The target is an Hpt domain-containing protein from Psychrobacter, and the sequence shown may be only one domain of it: MSQTHDQTLTDIVIDYEQFDEMRDLLEDDFQELVSTYIIDSRHRIGLLATAVTENDNVNGFEIAHAIKGASANLGAVQMLELSSKLQEASRANTINQYESTVKQMMAAMDTLEADIQKYLGLS
The binder is a nanobody, numbered sequentially along the chain, and it starts as: QVKLQESGGGLVQPGESLTLSCAVSVRLRLFQTLGWYRQAPGKQREMVASIDDDGSTNYLDSVKGRFTVSRDNTKNTVKLQMNSLKPEDTAIYYCNAAINSPLFDRDYWGQGTQVTVSS

In silico complex, binder last:
């Protein structure tokens, strides 16, 4: 049962069409949005890890929903897919079965930050 | 520059219907919340209806069951179906698109469209 929850992850890290459209929309404010997204998402992944350990599906749903919305907005595709999976797990009262998915989110966040910095010429 | 352009306002009789439409110059999926606000003469602007990315909606209590908000991501439009209109619905209606984050909030507004329900 639980193995099928962790088997699928897209290899697309960033939808650059979406990312660039957000950059064009926000102009000078874009860097602040990206920085805020990274800091907040890492914090929320930590909260998700706690929700998984405690089988706290109510908070898990709300935290995953917040990450999902911000990820869709920025074009962070792996983060969107992983947060969607955790949101559905929470709806099904099974979030405690998804510890490996939270670990995937931690790794995906590291990859995403590195790819953003490379794309924007910051690294 | 993002642009929001409302249309569909006008003068109607009580009990009639109107559909407001808002054309947005960028993709709707850039925003966490889309919606409609209204401002009657001498009143503060108030939220009428909102819709988020997953389709969740919120409505002002006085319009529940009469108004329906919807979005079309393909056409980049937000609509407000207003049924059973009453004189108290008379107001300028504004389209709103919002980006929300813990440290960054940005709202975009249309110019407004007048809805007048005669009494």
């Amino acid at each position: 049962m639980s193995q099928t929850h962790d088997q699928t992850l897209t290899d697309i890290v960033i939808d650059y069409e979406q990312f660039d459209e957000m950059r064009d929309l926000l102009e000078d404010d874009f860097q602040e949005l990206v920085s805020t997204y990274i800091i907040d998402s890492r914090h929320r992944i930590g909260l998700l890890a706690t929700a998984v350990t405690e089988n706290d599906n109510v908070n898990g749903f709300e935290i995953a929903h917040a990450i999902k919305g911000a990820s869709a907005n920025l074009g962070a595709v792996q983060m969107l897919e992983l947060s969607s999976k955790l949101q559905e797990a929470s709806r099904a009262n099974t979030i405690n079965q998804y510890e490996s998915t939270v670990k995937q989110m931690m790794a995906a966040m590291d990859t995403l930050e590195a790819d953003i910095q490379k794309y924007l010429g910051l690294s | 520059q993002v642009k929001l352009q409302e249309s569909g306002g006008g003068l109607v009789q009580p009990g009639e219907s109107l559909t407001l439409s808002c054309a947005v110059s960028v993709r709707l999926r850039l925003f966490q919340t889309l919606g409609w606000y209204r401002q009657a003469p001498g009143k503060q602007r108030e939220m009428v209806a909102s819709i988020d990315d997953d389709g969740s909606t919120n409505y002002l209590d006085s319009v529940k069951g009469r108004f329906t908000v919807s979005r079309d991501n393909t056409k980049n439009t937000v609509k407000l179906q207003m049924n059973s209109l009453k004189p108290e619905d008379t107001a300028i209606y504004y389209c709103n698109a919002a980006i929300n984050s813990p440290l960054f909030d940005r709202d975009y507004w249309g110019q407004g469209t007048q809805v007048t329900v005669s009494s």

Hpt domains are small helical proteins that relay phosphoryl groups in bacterial signaling. The target surface considered here lies almost entirely on helices. It mixes greasy residues (Met22, Leu25, Leu26, Leu33, Ala66, Ala70) with acidic ones (Glu21, Asp24, Asp29, Glu32, Asp40) and a few polar neighbors (Gln18, Thr36, Asn73), plus Arg44; Glu27 sits in a loop. Every structure and every binding outcome below is computed, not measured. The starting nanobody has no reliable modelled placement on this surface, so its contacts cannot be read.

The first candidate carries Phe31Leu in CDR1, exchanging an aromatic side chain for a smaller greasy one. With Phe31Leu, the binder is predicted to hold the target about as firmly as before, and the working design stays unchanged. Neither version has a trustworthy pose, so the contacts offer no explanation.

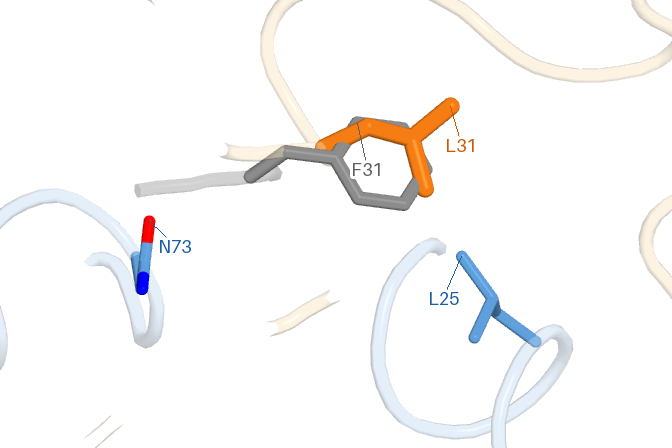
Close-up of Phe31Leu near target residues Leu25 and Asn73, with the old side chain in gray, the new one in orange and the target's residues in blue. Each close-up shows one of several predicted models, with close polar atoms joined by dashes; the text counts only contacts that most of the models share.

The next candidate carries Ile99Asn in CDR3, putting a polar amide where a greasy side chain was. After Ile99Asn, the binder is predicted to hold on to the target more loosely than the working design does, so the substitution is dropped. The pose is again unreliable; lost greasy character may matter, but no contact shows it.

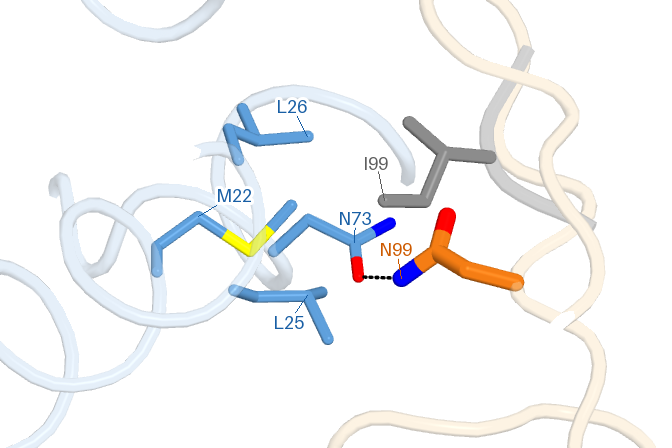
Close-up of Ile99Asn near target residues Met22, Leu25, Leu26 and Asn73.

Leu103Ser, also in CDR3, replaces a greasy side chain with a small hydroxyl. With Leu103Ser, predicted binding comes out far stronger than for the working design, and the substitution is carried forward. A readable pose now appears: the binder's Ser103 sits against target Thr36 and hydrogen-bonds to Asp40 through both backbone and side chain. A small polar residue plausibly suits this polar spot better than leucine.

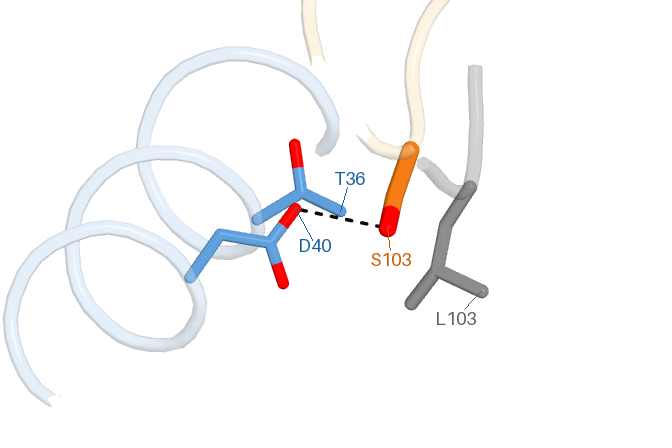
Close-up of Leu103Ser near target residues Thr36 and Asp40.

Now a candidate combines Phe31Met/Ser103Arg/Phe104Val/Tyr108Phe. In the working design, Phe31 and Tyr108 both rest on target Leu25, Ser103 engages Thr36 and Asp40, and Phe104 covers Leu26, Asp29, Glu32 and Leu33. With these four substitutions, the binder is predicted to hold the target far less firmly, and none is kept. Arg103 forms a salt bridge with Glu32 but gives up Thr36 and Asp40, while the binder's own Arg106 loses its salt bridge to Glu32. The two arginines may compete for one acid, though the blame cannot be divided among the four.

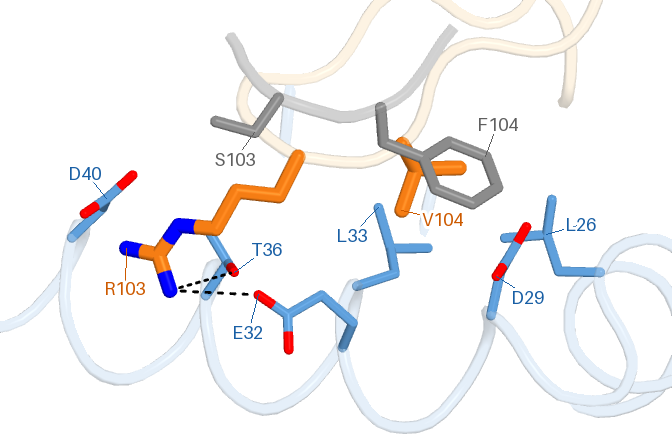
Close-up of Phe104Val and Ser103Arg, with the old binder laid onto the new pose, near target residues Leu26, Asp29, Glu32, Leu33, Thr36 and Asp40.

Arg106Trp tests that CDR3 arginine directly. Arg106 lies against target Asp29 and forms salt bridges with Asp29 and Glu32. After Arg106Trp, the binder is predicted to hold on to the target far more loosely than the working design does, and arginine stays. Trp106 reaches Leu26, Asp29 and Leu33 and hydrogen-bonds to Asp29, but it carries no positive charge to pair with the two acids, which is the likely cost.

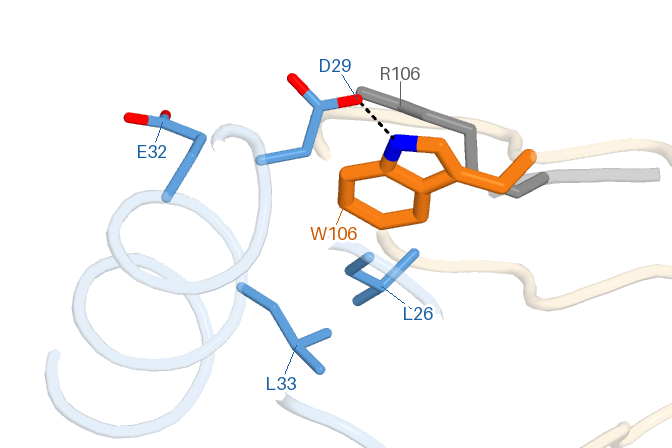
Close-up of Arg106Trp near target residues Leu26, Asp29, Glu32 and Leu33.

The following candidate joins Arg29Ser/Asp53Ser/Pro102Gly/Arg106Lys. Arg29 makes a backbone hydrogen bond to target Gln18, Asp53 in CDR2 only grazes Ala72 and Asn73, Pro102 rests on Asp40 and Arg44, and Arg106 pairs with Asp29 and Glu32. With the four together, predicted binding comes out about equal to that of the working design, which remains in place. Ser29 and Ser53 make no steady contact, Gly102 touches its old partners only lightly, and Lys106 keeps the salt bridge to Asp29 but not the one to Glu32. The retained positive charge may help explain why so little changes.

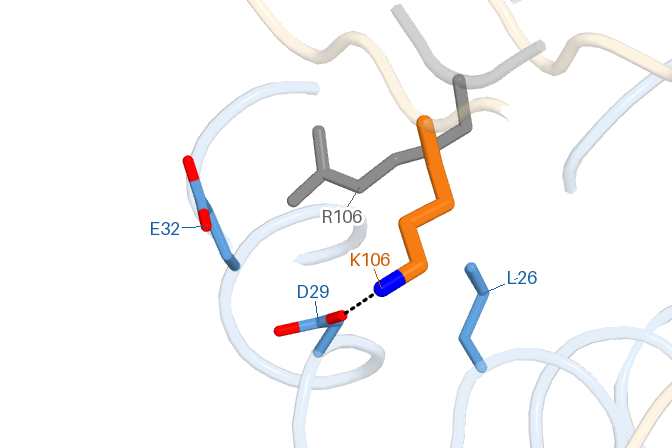
Close-up of Arg106Lys near target residues Leu26, Asp29 and Glu32.

Phe104Trp enlarges the CDR3 aromatic that covers target Leu26, Asp29, Glu32 and Leu33. With Phe104Trp, the binder is predicted to hold the target less firmly, and phenylalanine stays. Trp104 gains a hydrogen bond to Glu32, yet contacts elsewhere disappear: Ser103 with Thr36, Arg106 with Glu32, and Tyr108 with Leu25. The bulkier ring probably disturbs its neighbors.

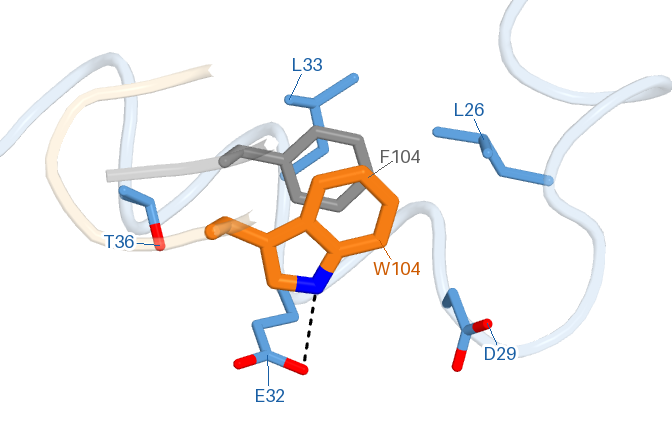
Close-up of Phe104Trp near target residues Leu26, Asp29, Glu32, Leu33 and Thr36.

Another candidate combines Asp53Asn/Ser101Asn/Ser103Leu/Asp105Gly. Asp53 and Ser101 make only slight contacts, the latter with target Ala70; Ser103 binds Thr36 and Asp40; Asp105 has no steady contact. After these substitutions, the binder is predicted to hold on to the target far more loosely than the working design does, and all four are set aside. Leu103 still lies against Thr36 and Asp40 but has lost both hydrogen bonds, as a greasy side chain might. The other three changes may contribute too.

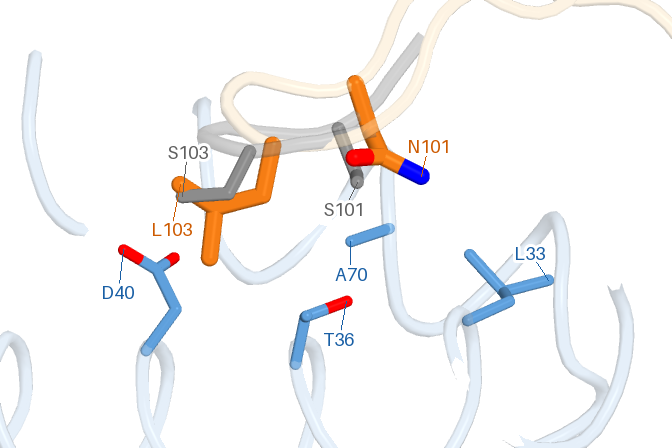
Close-up of Ser103Leu and Ser101Asn near target residues Leu33, Thr36, Asp40 and Ala70.

Attention moves to CDR1 with Val26Tyr/Leu30Asn. Val26 has no steady contact, while Leu30 lies on target Glu21, Met22 and Leu25. With this pair, predicted binding comes out stronger than for the working design, and both substitutions are carried forward. Tyr26 covers Glu21, Asp24 and Leu25 and hydrogen-bonds to Asp24; Asn30 hydrogen-bonds to Gln18 and Glu21 while still resting on Met22 and Leu25. Added aromatic surface and polar pairing both plausibly help, but their shares are unknown.

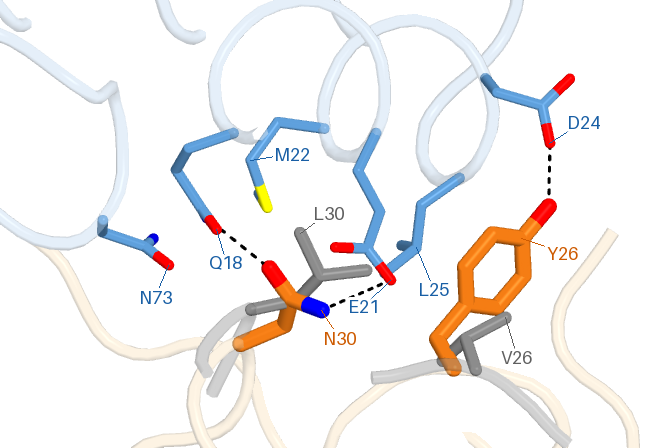
Close-up of Leu30Asn and Val26Tyr near target residues Gln18, Glu21, Met22, Asp24, Leu25 and Asn73.

A CDR3 candidate follows, Ser101Asn/Arg106Lys. Ser101 grazes target Leu33 and Ala70, and Arg106 pairs with Asp29 and Glu32. With both substitutions, the binder is predicted to hold the target less firmly, and the working design stands. Asn101 settles on Ala70, while Lys106 keeps only the salt bridge to Asp29. That lost pairing may matter, but the two changes are not separated here.

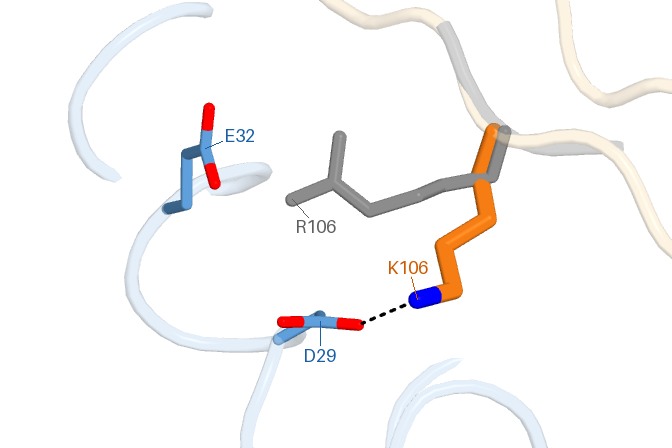
Close-up of Arg106Lys near target residues Asp29 and Glu32.

Ser101Asn alone does separate them, starting from the same light touch on Leu33 and Ala70. After Ser101Asn, the binder is predicted to hold on to the target more loosely than the working design does, and serine stays. So asparagine is unfavorable here even without the lysine. It rests more fully on Ala70, and Gln32 gains a hydrogen bond to Asn73, while Ile99 loses Leu26 and Pro102 loses Asp40. The mixed contacts do not clearly explain the result.

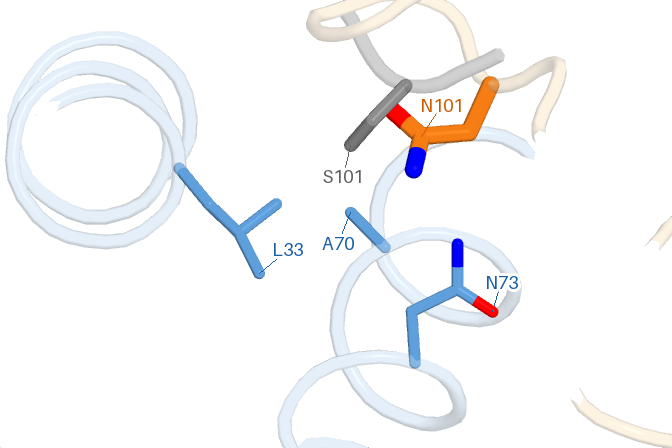
Close-up of Ser101Asn near target residues Leu33, Ala70 and Asn73.

The next set is Asn30Tyr/Ile99Pro/Ser101Glu/Ser103Asn. Asn30 hydrogen-bonds to target Gln18 and Glu21, Ile99 lies on Leu25 and Leu26, Ser101 grazes Leu33 and Ala70, and Ser103 engages Thr36 and Asp40. With the set, predicted binding comes out far weaker than for the working design, and nothing is kept. The modelled placement is no longer reliable, so no new contacts can be read. Glu101 adds negative charge beside an acidic surface, one plausible problem among several.

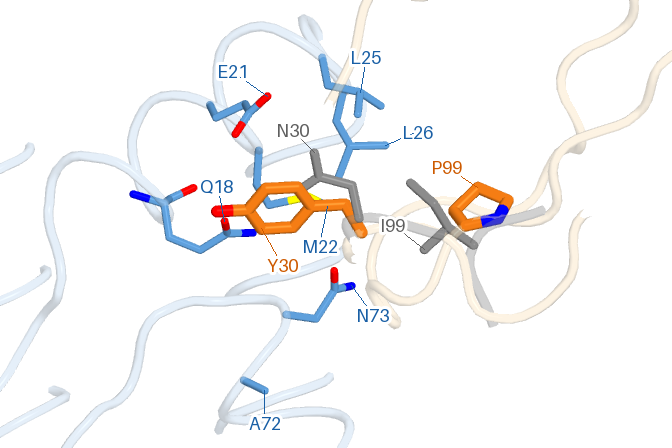
Close-up of Asn30Tyr and Ile99Pro, with the variant laid onto the earlier design's pose, near target residues Gln18, Glu21, Met22, Leu25, Leu26, Ala72 and Asn73.

Tyr26Thr/Ser103Tyr trims one loop and enlarges another. Tyr26 covers target Glu21, Asp24 and Leu25 and hydrogen-bonds to Asp24; Ser103 lies on Thr36 and hydrogen-bonds to Asp40. With this pair, the binder is predicted to hold the target far less firmly, and both residues revert. Thr26 keeps only a hydrogen bond to Glu21, and Tyr103 touches Thr36 and Asp40 without a hydrogen bond. Lost aromatic surface at 26 is a likely factor, though position 103 changes too.

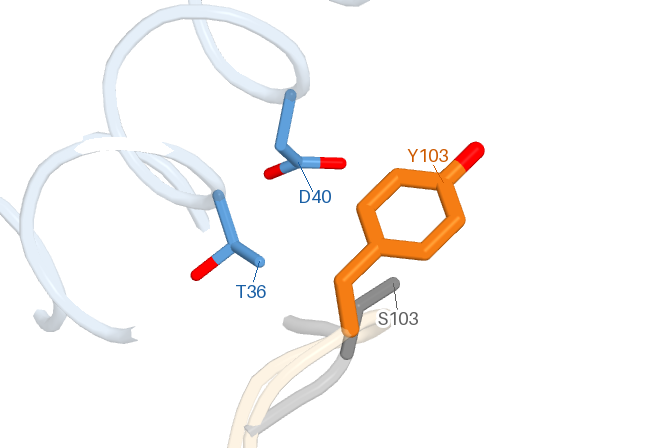
Close-up of Ser103Tyr near target residues Thr36 and Asp40.

Next comes Tyr26Phe/Ile99Val/Asn100Val/Ser101Asn. Tyr26 has the contacts just described, Ile99 lies on target Leu25 and Leu26, Asn100 touches nothing steadily, and Ser101 grazes Leu33 and Ala70. After these substitutions, the binder is predicted to hold on to the target more tightly than the working design does, and all four are carried forward. Phe26 keeps the packing on Glu21, Asp24 and Leu25 without the hydrogen bond, Val99 moves to Met22, and Asn101 rests on Leu33 and Ala70. The aromatic ring at 26 seems to matter more than its hydroxyl. Asn101, unfavorable alone, is tolerated in this company; which change brings the gain is unclear.

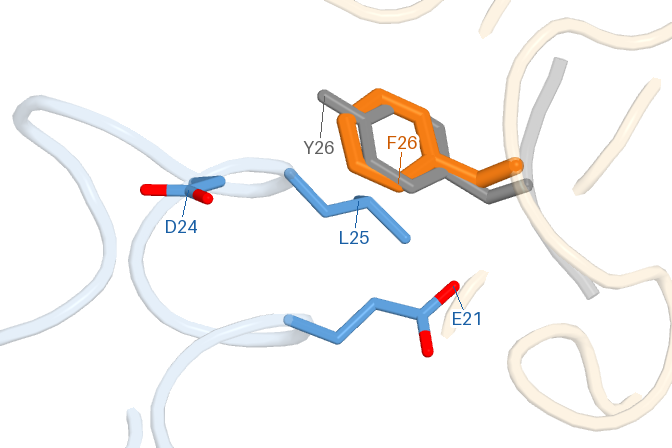
Close-up of Tyr26Phe near target residues Glu21, Asp24 and Leu25.

Asn101Tyr then places a large aromatic where Asn101 rests on target Leu33 and Ala70. With Asn101Tyr, predicted binding comes out weaker than for the working design, and asparagine stays. Tyr101 keeps both contacts and adds packing and a hydrogen bond to Asn73, but Val99 loses Met22 and Pro102 loses Asp40. Its size probably costs more nearby than it gains.

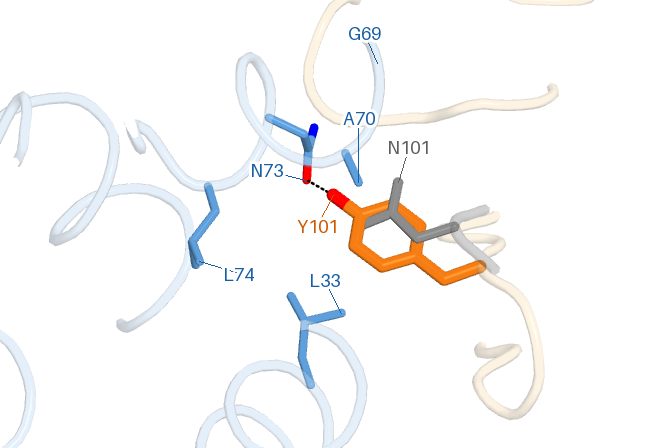
Close-up of Asn101Tyr near target residues Leu33, Gly69, Ala70, Asn73 and Leu74.

One more candidate joins Phe26Trp/Val99Leu/Ser103Gly/Phe104Ile. Phe26 covers target Glu21, Asp24 and Leu25, Val99 lies on Met22, Ser103 grazes Thr36 and Asp40, and Phe104 covers Leu26, Glu32 and Leu33. With these changes, the binder is predicted to hold the target far less firmly, and the working design is retained. Trp26 and Leu99 keep their partners, but Ile104 loses Glu32 and Gly103 loses Asp40. Ile104 offers no aromatic surface, a possible cause that the set cannot isolate.

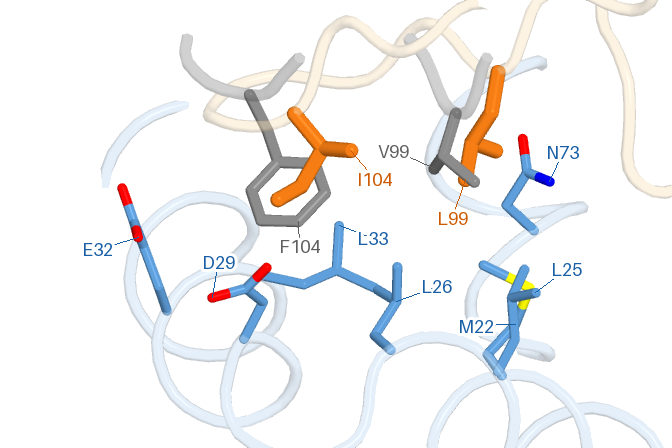
Close-up of Phe104Ile and Val99Leu near target residues Met22, Leu25, Leu26, Asp29, Glu32, Leu33 and Asn73.

The best design overall is therefore the one created by Tyr26Phe/Ile99Val/Asn100Val/Ser101Asn, predicted to bind far more strongly than the start: QVKLQESGGGLVQPGESLTLSCAVSFRLRNFQTLGWYRQAPGKQREMVASIDDDGSTNYLDSVKGRFTVSRDNTKNTVKLQMNSLKPEDTAIYYCNAAVVNPSFDRDYWGQGTQVTVSS

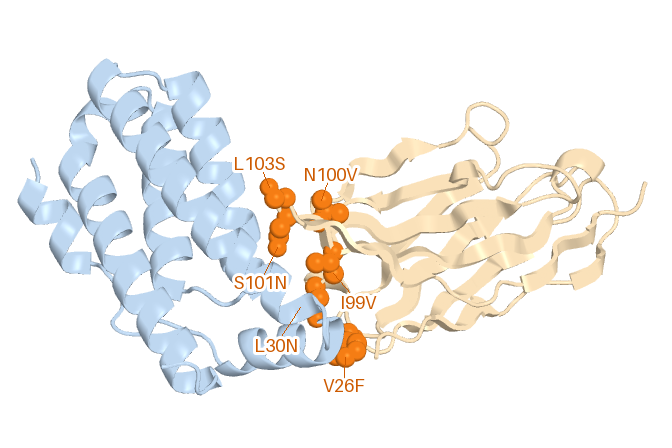
The whole final complex, with the target in pale blue, the binder in pale orange, and the side chains that differ from the start as orange spheres.

What the predictions favor is a binder that meets this target's greasy helical face with aromatics and its acids with positive charge. In CDR1, position 26 favors an aromatic of moderate size, Phe or Tyr, over Glu21, Asp24 and Leu25; Thr and Trp appear only in weaker combinations. Asn30 suits Gln18 and Glu21, and Arg27 adds a salt bridge to Glu21. In CDR3, Arg106 should keep its charge for Asp29 and Glu32: Trp alone is far worse, while Lys is less certain, having been tried only alongside other changes. Phe104 fits Leu26 and Leu33, whereas Trp alone is worse and Val and Ile occur only in failing sets. Position 103 clearly prefers Ser to the original Leu, and every set that replaces this serine fares far worse, though its own share is never isolated. At 99, a modest greasy residue such as Val looks suitable and Asn does not. Position 101 depends on its surroundings: Asn hurts alone yet belongs to the best design, and Tyr is too much there. The main things to avoid are losing positive charge at 106 and forcing bulk into CDR3 where neighboring contacts would pay for it.